# Reading a minibinder's interface with an HD/PDEase domain protein

The target is an HD/PDEase domain-containing protein from the Pleosporomycetidae fungi; the sequence shown may be just one domain of it. Its site is mostly helical and mixes hydrophobic side chains with charged ones.

Target sequence: MPSNDLDQLPVPRLPIREEDKRLFASINGFVHQYMSNYDNSHDYQHILRVLSNTNRIHQAELKADPSASYDTTAMFLAAALHDVGDHKYAKPGEDVEHQIANTLLHHGASKELALKVQTIVKHVSYSHEASNPQGVALCLEQHPELAIVQDADRLDAIGAVGIARTFSFGAAKMPDLPMGRTIDHFEEKLYRLAGIMKTASGREMARQRHEILMEFVDKMEELVNDSVIRESRERLK

The starting minibinder, 76 residues long: SEEERERERERILREAEELLGEFAGFPERDRKLAQLFFDFLKKLIEPPDEYGELSNDVLEMLLDVMRQMHRQAAAR

Modelled complex:
Amino acid sequence: MPSNDLDQLPVPRLPIREEDKRLFASINGFVHQYMSNYDNSHDYQHILRVLSNTNRIHQAELKADPSASYDTTAMFLAAALHDVGDHKYAKPGEDVEHQIANTLLHHGASKELALKVQTIVKHVSYSHEASNPQGVALCLEQHPELAIVQDADRLDAIGAVGIARTFSFGAAKMPDLPMGRTIDHFEEKLYRLAGIMKTASGREMARQRHEILMEFVDKMEELVNDSVIRESRERLK
Amino acid sequence: SEEERERERERILREAEELLGEFAGFPERDRKLAQLFFDFLKKLIEPPDEYGELSNDVLEMLLDVMRQMHRQAAAR
Repeated sequence: MPSNDLDQLPVPRLPIREEDKRLFASINGFVHQYMSNYDNSHDYQHILRVLSNTNRIHQAELKADPSASYDTTAMFLAAALHDVGDHKYAKPGEDVEHQIANTLLHHGASKELALKVQTIVKHVSYSHEASNPQGVALCLEQHPELAIVQDADRLDAIGAVGIARTFSFGAAKMPDLPMGRTIDHFEEKLYRLAGIMKTASGREMARQRHEILMEFVDKMEELVNDSVIRESRERLK
Repeated sequence: SEEERERERERILREAEELLGEFAGFPERDRKLAQLFFDFLKKLIEPPDEYGELSNDVLEMLLDVMRQMHRQAAAR
């Protein structure tokens, strides 16, 4: 990405209300800078993919139920900000718990919008839902936008993207990680994400991505089995 | 633009194919794994395009994985 074009960052075309486009653009710039400060430009690309997934799920949900209504401004802001305030990015002394709302207020959001987006973002992560399922369930009832943002985020962990992200992590953190360990990770975690989608559209998209993941893993298992057989034959020589 | 996305896709495929060829002197496991990633990358380009305008980002990530695999294999 050209460094001199930071104010014209690539984003998917989103159905943002005209009055909120400046706020979203400002937040997008903030998120881009926020992610670049902590590591790896791929973290911002994750945000872009989640925004795209959010839009696709939203449009599919509206097609399936045209009477449904979503606060698109809050939804897309939550998708953009969902990794802001993660404790692994926090500096000492930062008010991580209110960082979402404070950021939105500084960029011109109303207090009502800032608090709504912060509430949604707080309940997006799978780890948070696993530790606080009742709080997430209540939030889903009050803010249906959360279901779309959750599904959008979790979709980025499965399918072709999930494969790419998993091997990128393994290469960076554990360069000698055995191929069998990578397959175990797919089976232990990534297969389960498809089964916990909140929206009908998210479930169908996850099913499609899950099929891609299964095909890849099956081929990897064949490679591992062939290697074991060849190693055994070489030892007998 | 759509033209830019198509040019980037062609570049990524060209670089992945060239990199695949650089595994020719490596053990069979490395060559087959590189082939698996290349075949997967080519599959993502075929319709339907699951990722739309962001598909080149995923293709670039897969290419980077192949690059890291090559570096690790060369160091052994």

The binder meets the site with helix 2, helix 3 and the loop between them. All structures and binding outcomes here are computed, not measured. Each variant is made from the running best and compared with it.

## Helix 2 and the adjoining loop

Binder F37 rests against target F167 and F216. Is F37→H beneficial, detrimental or neutral? It is predicted to be detrimental. The variant has no reliable placement on the target, perhaps because a smaller, polar ring is a poor partner for two phenylalanines.

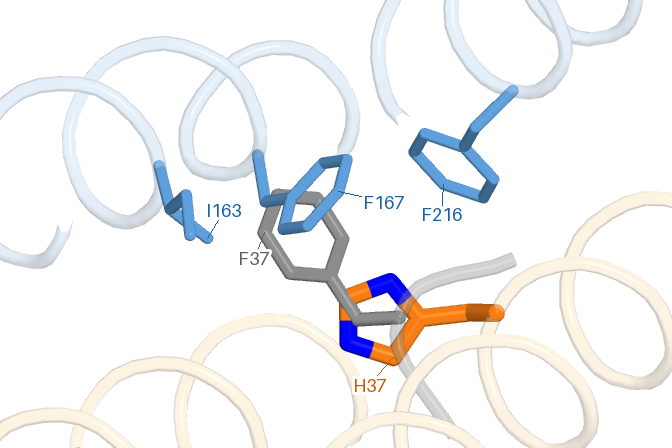
Binder F37→H, with the old side chain in gray, the new in orange, and target I163, F167 and F216 in blue. Here and below, any dashes link polar atoms that lie close in one sampled model; only those that persist from model to model count as bonds in the text.

In the binder's loop, E50 has a backbone hydrogen bond to target R56. How does E50→D look? Unremarkable: predicted binding is about the same, and the substitution is not kept. D50 retains that bond and also touches and hydrogen-bonds to target Q208, while binder V58 loses target A160. The gain and loss may cancel.

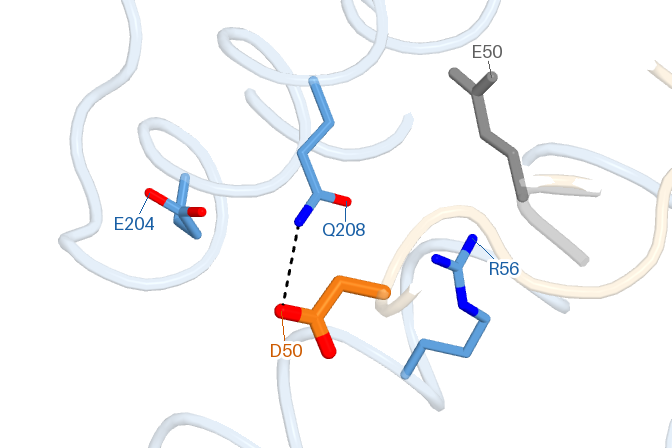
Binder E50→D near target R56, E204 and Q208.

Does F37→L, at the binder position facing target F167 and F216, favour or disfavour binding? It disfavours binding in the prediction, and no dependable complex emerges. Leucine is hydrophobic too, which suggests that the ring's size or flat shape matters.

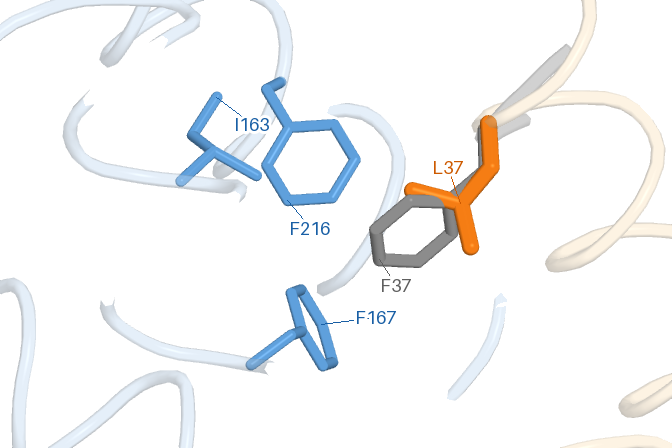
Binder F37→L beside target I163, F167 and F216.

The next variant pairs binder F37→K, facing the same target rings, with E50→K, at the backbone bond to target R56. Is it an upgrade? No, it is a predicted downgrade, with an uncertain binding arrangement. Burying a charge among aromatic rings is plausibly costly, though E50→K may contribute.

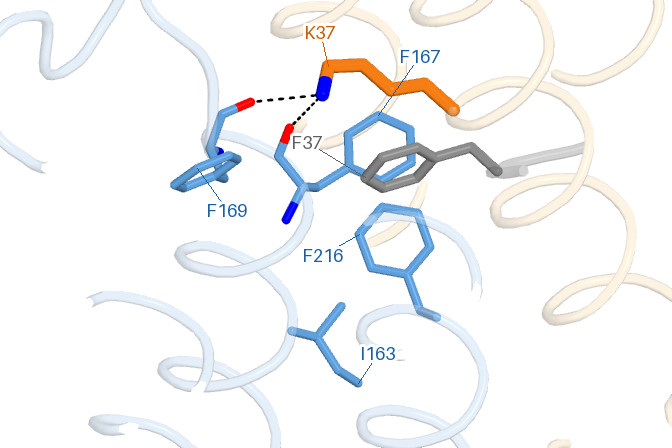
Binder F37→K with target I163, F167, F169 and F216.

Binder R29, in helix 2, has no consistent target contact. Can you order R29→E without worrying about losing binding? Yes, binding is expected to improve, and this becomes the running best. E29 grazes target S227, and binder V58 loses target A160. These contacts explain little, but a negative charge may suit nearby target R230 better than a positive one.

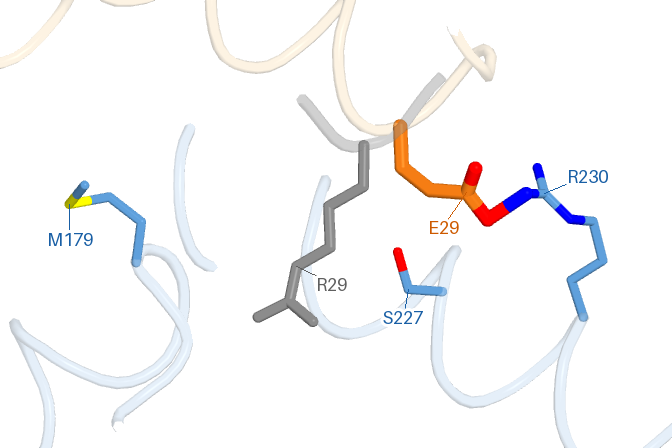
Binder R29→E near target M179, S227 and R230.

## Across both helices and the loop

Binder E29 brushes target S227, and L62 in helix 3 lies against target A164. What would you anticipate from E29→Q with L62→R? A large decline in predicted binding, with no convincing fit. Arginine may be too long and polar beside that alanine, but the loss of the acidic side chain could also count.

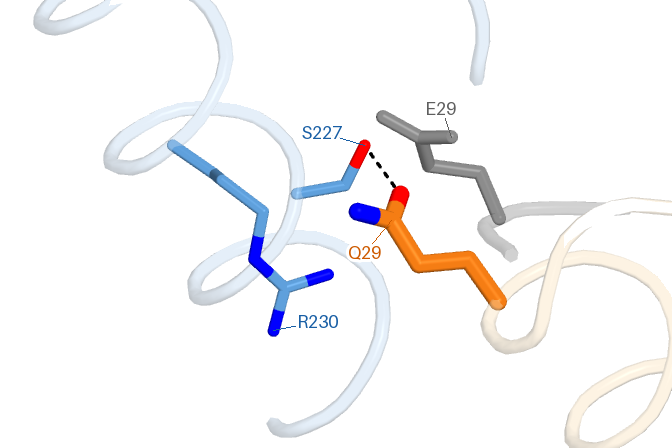
Binder E29→Q near target S227 and R230.

Binder D57 touches target Q45 and forms a salt bridge with target R49. Is D57→F beneficial, detrimental or neutral? Detrimental, by the prediction. F57 lies against target P10 and Q45, and the binder's loop rearranges its contacts: E50 pairs with target R209, while Y51 trades target I212 for V161. The new contacts apparently do not make up for those lost, notably the salt bridge.

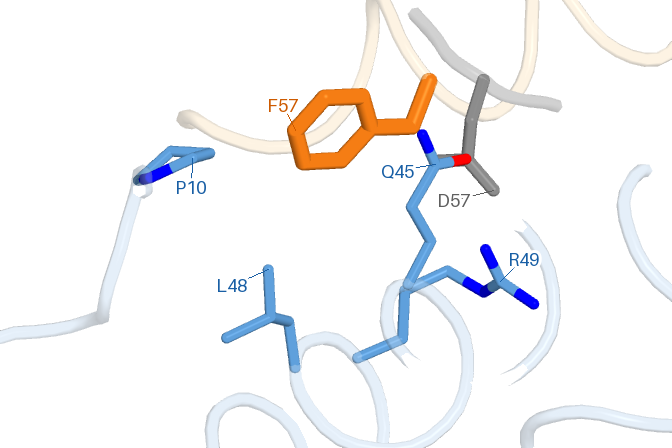
Binder D57→F with target P10, Q45, L48 and R49.

Binder E53, in the loop, makes no lasting contact with the target. How does E53→L look? Poor; modelled binding deteriorates. L53 only skims target R56, and binder L33 loses target L223. The leucine probably finds too little nonpolar surface to be useful.

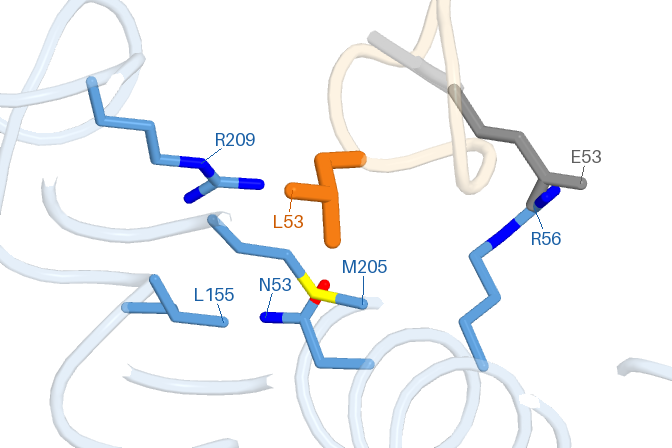
Binder E53→L near target N53, R56, L155, M205 and R209.

Binder L54 has no regular target partner, while V58 sits against target R49 and V161. Does L54→W with V58→F favour or disfavour binding? The pair strongly disfavours predicted binding, and the binder cannot be placed reliably. The larger rings may crowd the interface, though neither can be blamed alone.

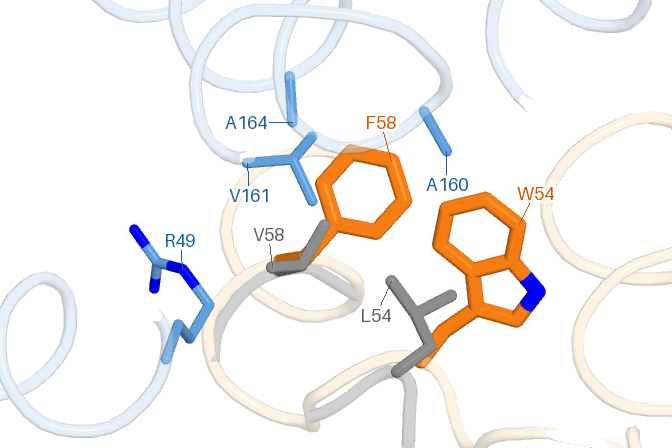
Binder V58→F and L54→W with target R49, A160, V161 and A164.

Binder L36 nestles among target F216, K219, M220 and L223. Is L36→D an upgrade over the running best? No, it is a large predicted downgrade, leaving no trustworthy complex. A short, charged side chain would both give up hydrophobic packing and be costly to remove from water.

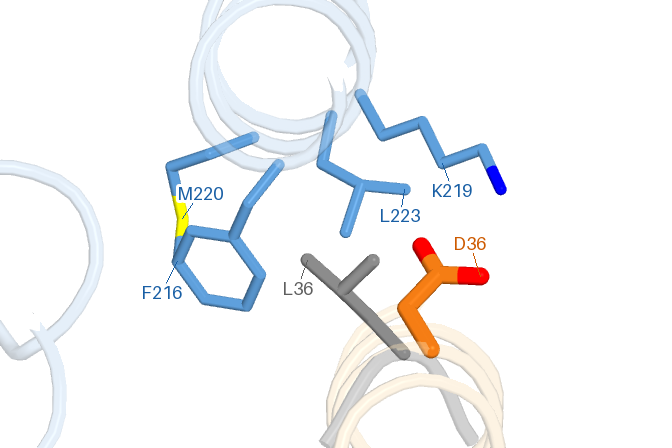
Binder L36→D among target F216, K219, M220 and L223.

Binder F37 now contacts target F167, F216 and M220, and binder Y51 contacts target A160, R209 and I212. Can you order F37→Y with Y51→K without risking binding? No, binding is predicted to drop. Y37 keeps both phenylalanines but loses M220, and K51 has no stable partner. Binder Q68 gains target M179, and binder Q72 bonds to the backbone of target L177. Lost packing at either substituted position could outweigh those gains.

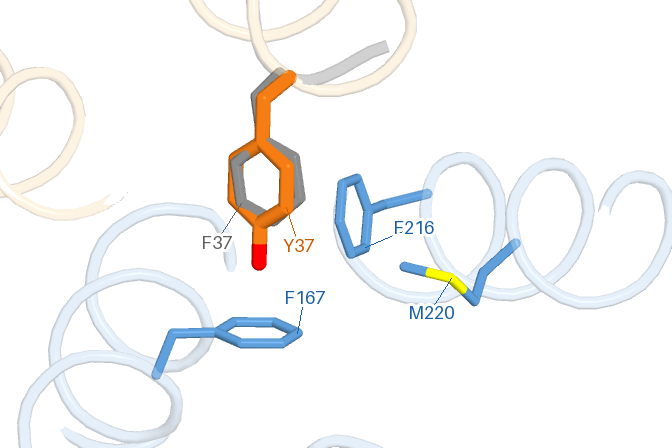
Binder F37→Y beside target F167, F216 and M220.

## The loop and its flanks

Binder L44 rests on target A160, and E50 now just reaches target I212. What would you anticipate from L44→V with E50→D? An improvement in predicted binding, so both join the running best. V44 keeps A160, D50 lightly touches target Q208, and binder L54 also settles against A160. The shorter side chains may let the loop sit better. E50→D alone is about neutral in the starting design, but that different background cannot settle the credit here.

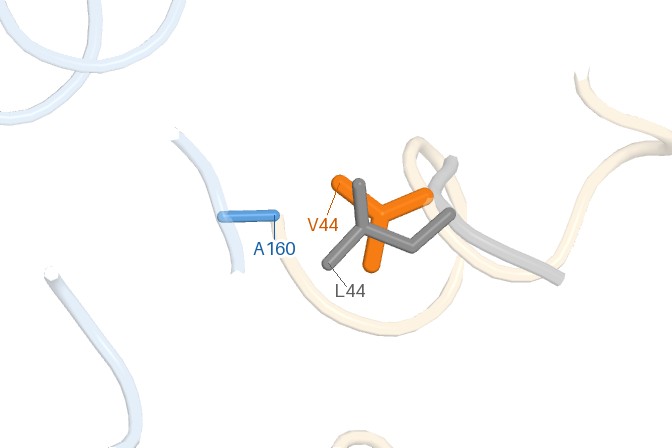
Binder L44→V beside target A160.

Binder P47, in the loop, has no persistent target contact. Is P47→H beneficial, detrimental or neutral? It is predicted to be strongly beneficial and is carried forward. H47 has no persistent contact either. Binder D50 gains a backbone hydrogen bond to target Q208, but binder V44 and Y51 lose target A160 and Q208 respectively. Binder K43 gives up its salt bridge with target E215 and approaches the like-charged target K219. These contacts do not explain the gain; replacing proline may free the loop to take a better shape.

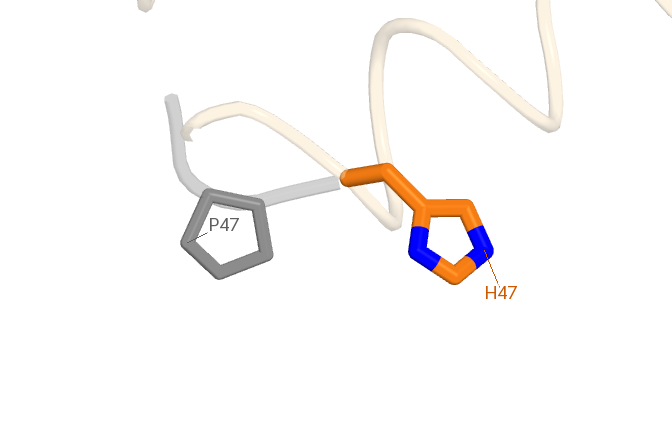
Binder P47→H, with no target residue close enough to be drawn.

Binder S55 grazes target R49, and V58 lies against target R49 and V161. How does S55→E with V58→W look? Very poor; computed binding deteriorates sharply, with no credible placement. Crowding at position 58 is again plausible, but again a second substitution clouds the cause.

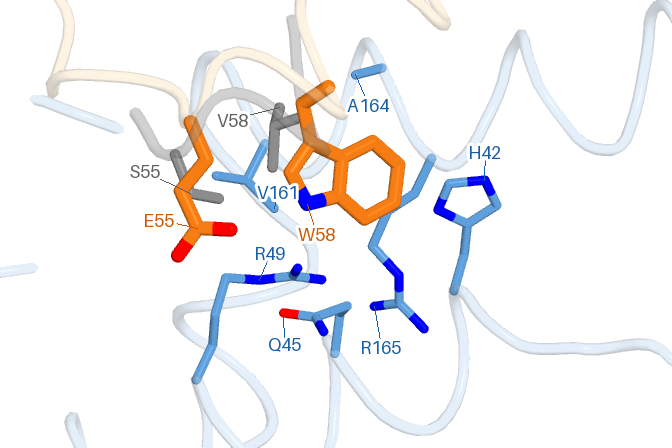
Binder V58→W and S55→E near target Q45, R49, V161 and A164.

Binder D50 has its backbone bond to target Q208, and Y51 leans on target I212. Does D50→Q with Y51→K favour or disfavour binding? It greatly disfavours binding in the prediction, and the bound arrangement becomes uncertain. Losing the ring, making the loop more positive near target R209, or both could be responsible.

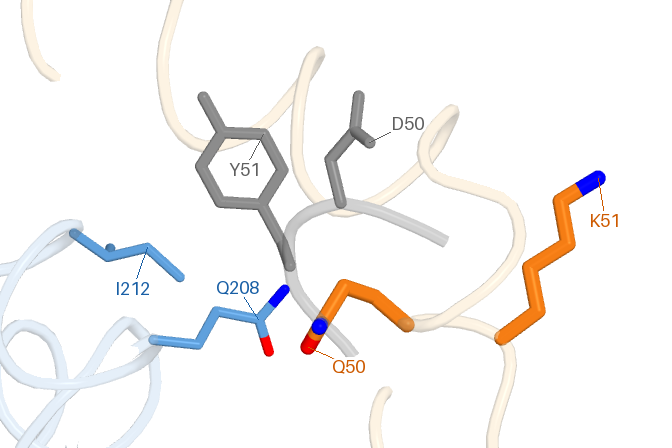
Binder D50→Q and Y51→K with target Q208 and I212.

Is Y51→N alone, replacing the binder ring that meets target I212, an upgrade? No, it is a predicted downgrade. The binder shifts, and N51 only brushes target R56. Binder K43 and D50 form salt bridges with target E215 and R209 respectively, while binder L54 loses target A160 and V58 loses target R49. The tyrosine probably helps hold the loop in place.

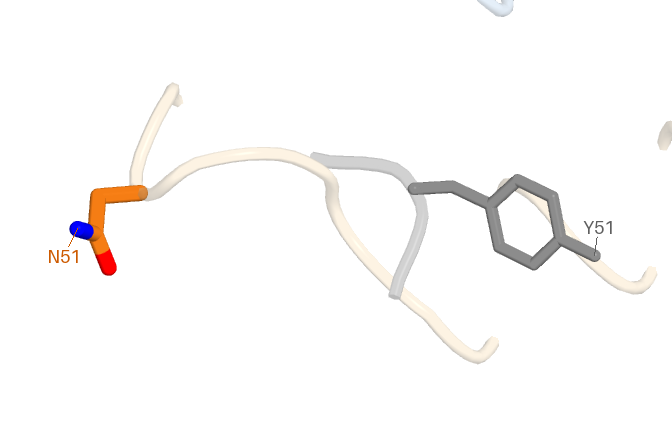
Binder Y51→N, with no target residue near enough to be drawn.

## The middle of helix 3

Binder M61 lies across target A164, R165 and S168. Can you order M61→H without worrying about binding? No, binding is expected to drop steeply. H61 hydrogen-bonds to target S168 and touches A171, but the binder moves: its D50, D57 and V58 lose contacts with target Q208, Q45 and R49 respectively. Flexible methionine seems to follow this surface better than a rigid, polar ring.

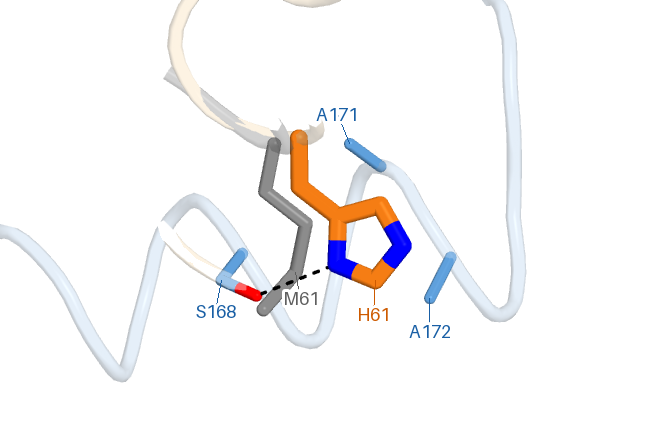
Binder M61→H with target S168, A171 and A172.

## The whole interface

The best design carries R29→E, L44→V, P47→H and E50→D. It is predicted to bind far better than the start, with a confidently modelled interface.

Its sequence: SEEERERERERILREAEELLGEFAGFPEEDRKLAQLFFDFLKKVIEHPDDYGELSNDVLEMLLDVMRQMHRQAAAR

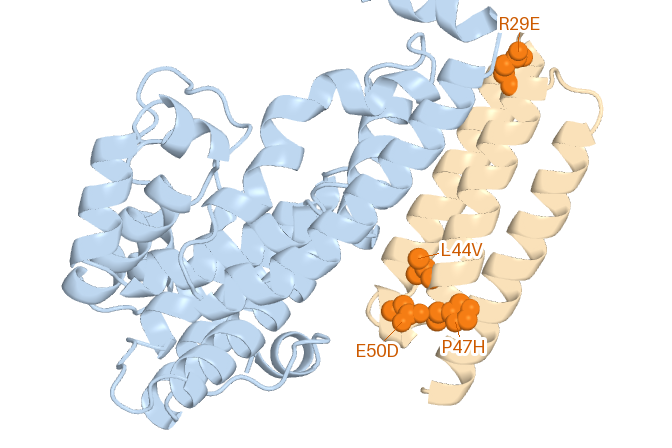
The final complex, with the target pale blue, the binder pale orange, and side chains that differ from the start as orange spheres.

The predictions favour a hydrophobic face on binder helix 2, with leucine at 36 against target F216, M220 and L223, and phenylalanine at 37 against target F167 and F216. Binder F40 and V65 extend the packing, though neither is varied. On helix 3, they favour aspartate at 57 to pair with target R49, and methionine at 61 across target A164 to S168. In the binder's loop, they favour tyrosine at 51 against target I212. Around these positions, they prefer glutamate to arginine at 29, histidine to proline at 47, and V44 together with D50.

They argue against a charge at binder position 36, smaller or charged replacements at 37, losing the ring at 51 or the salt bridge at 57, and histidine at 61. Bulky rings at 58 and arginine at 62 also look risky, although that evidence comes only from paired substitutions.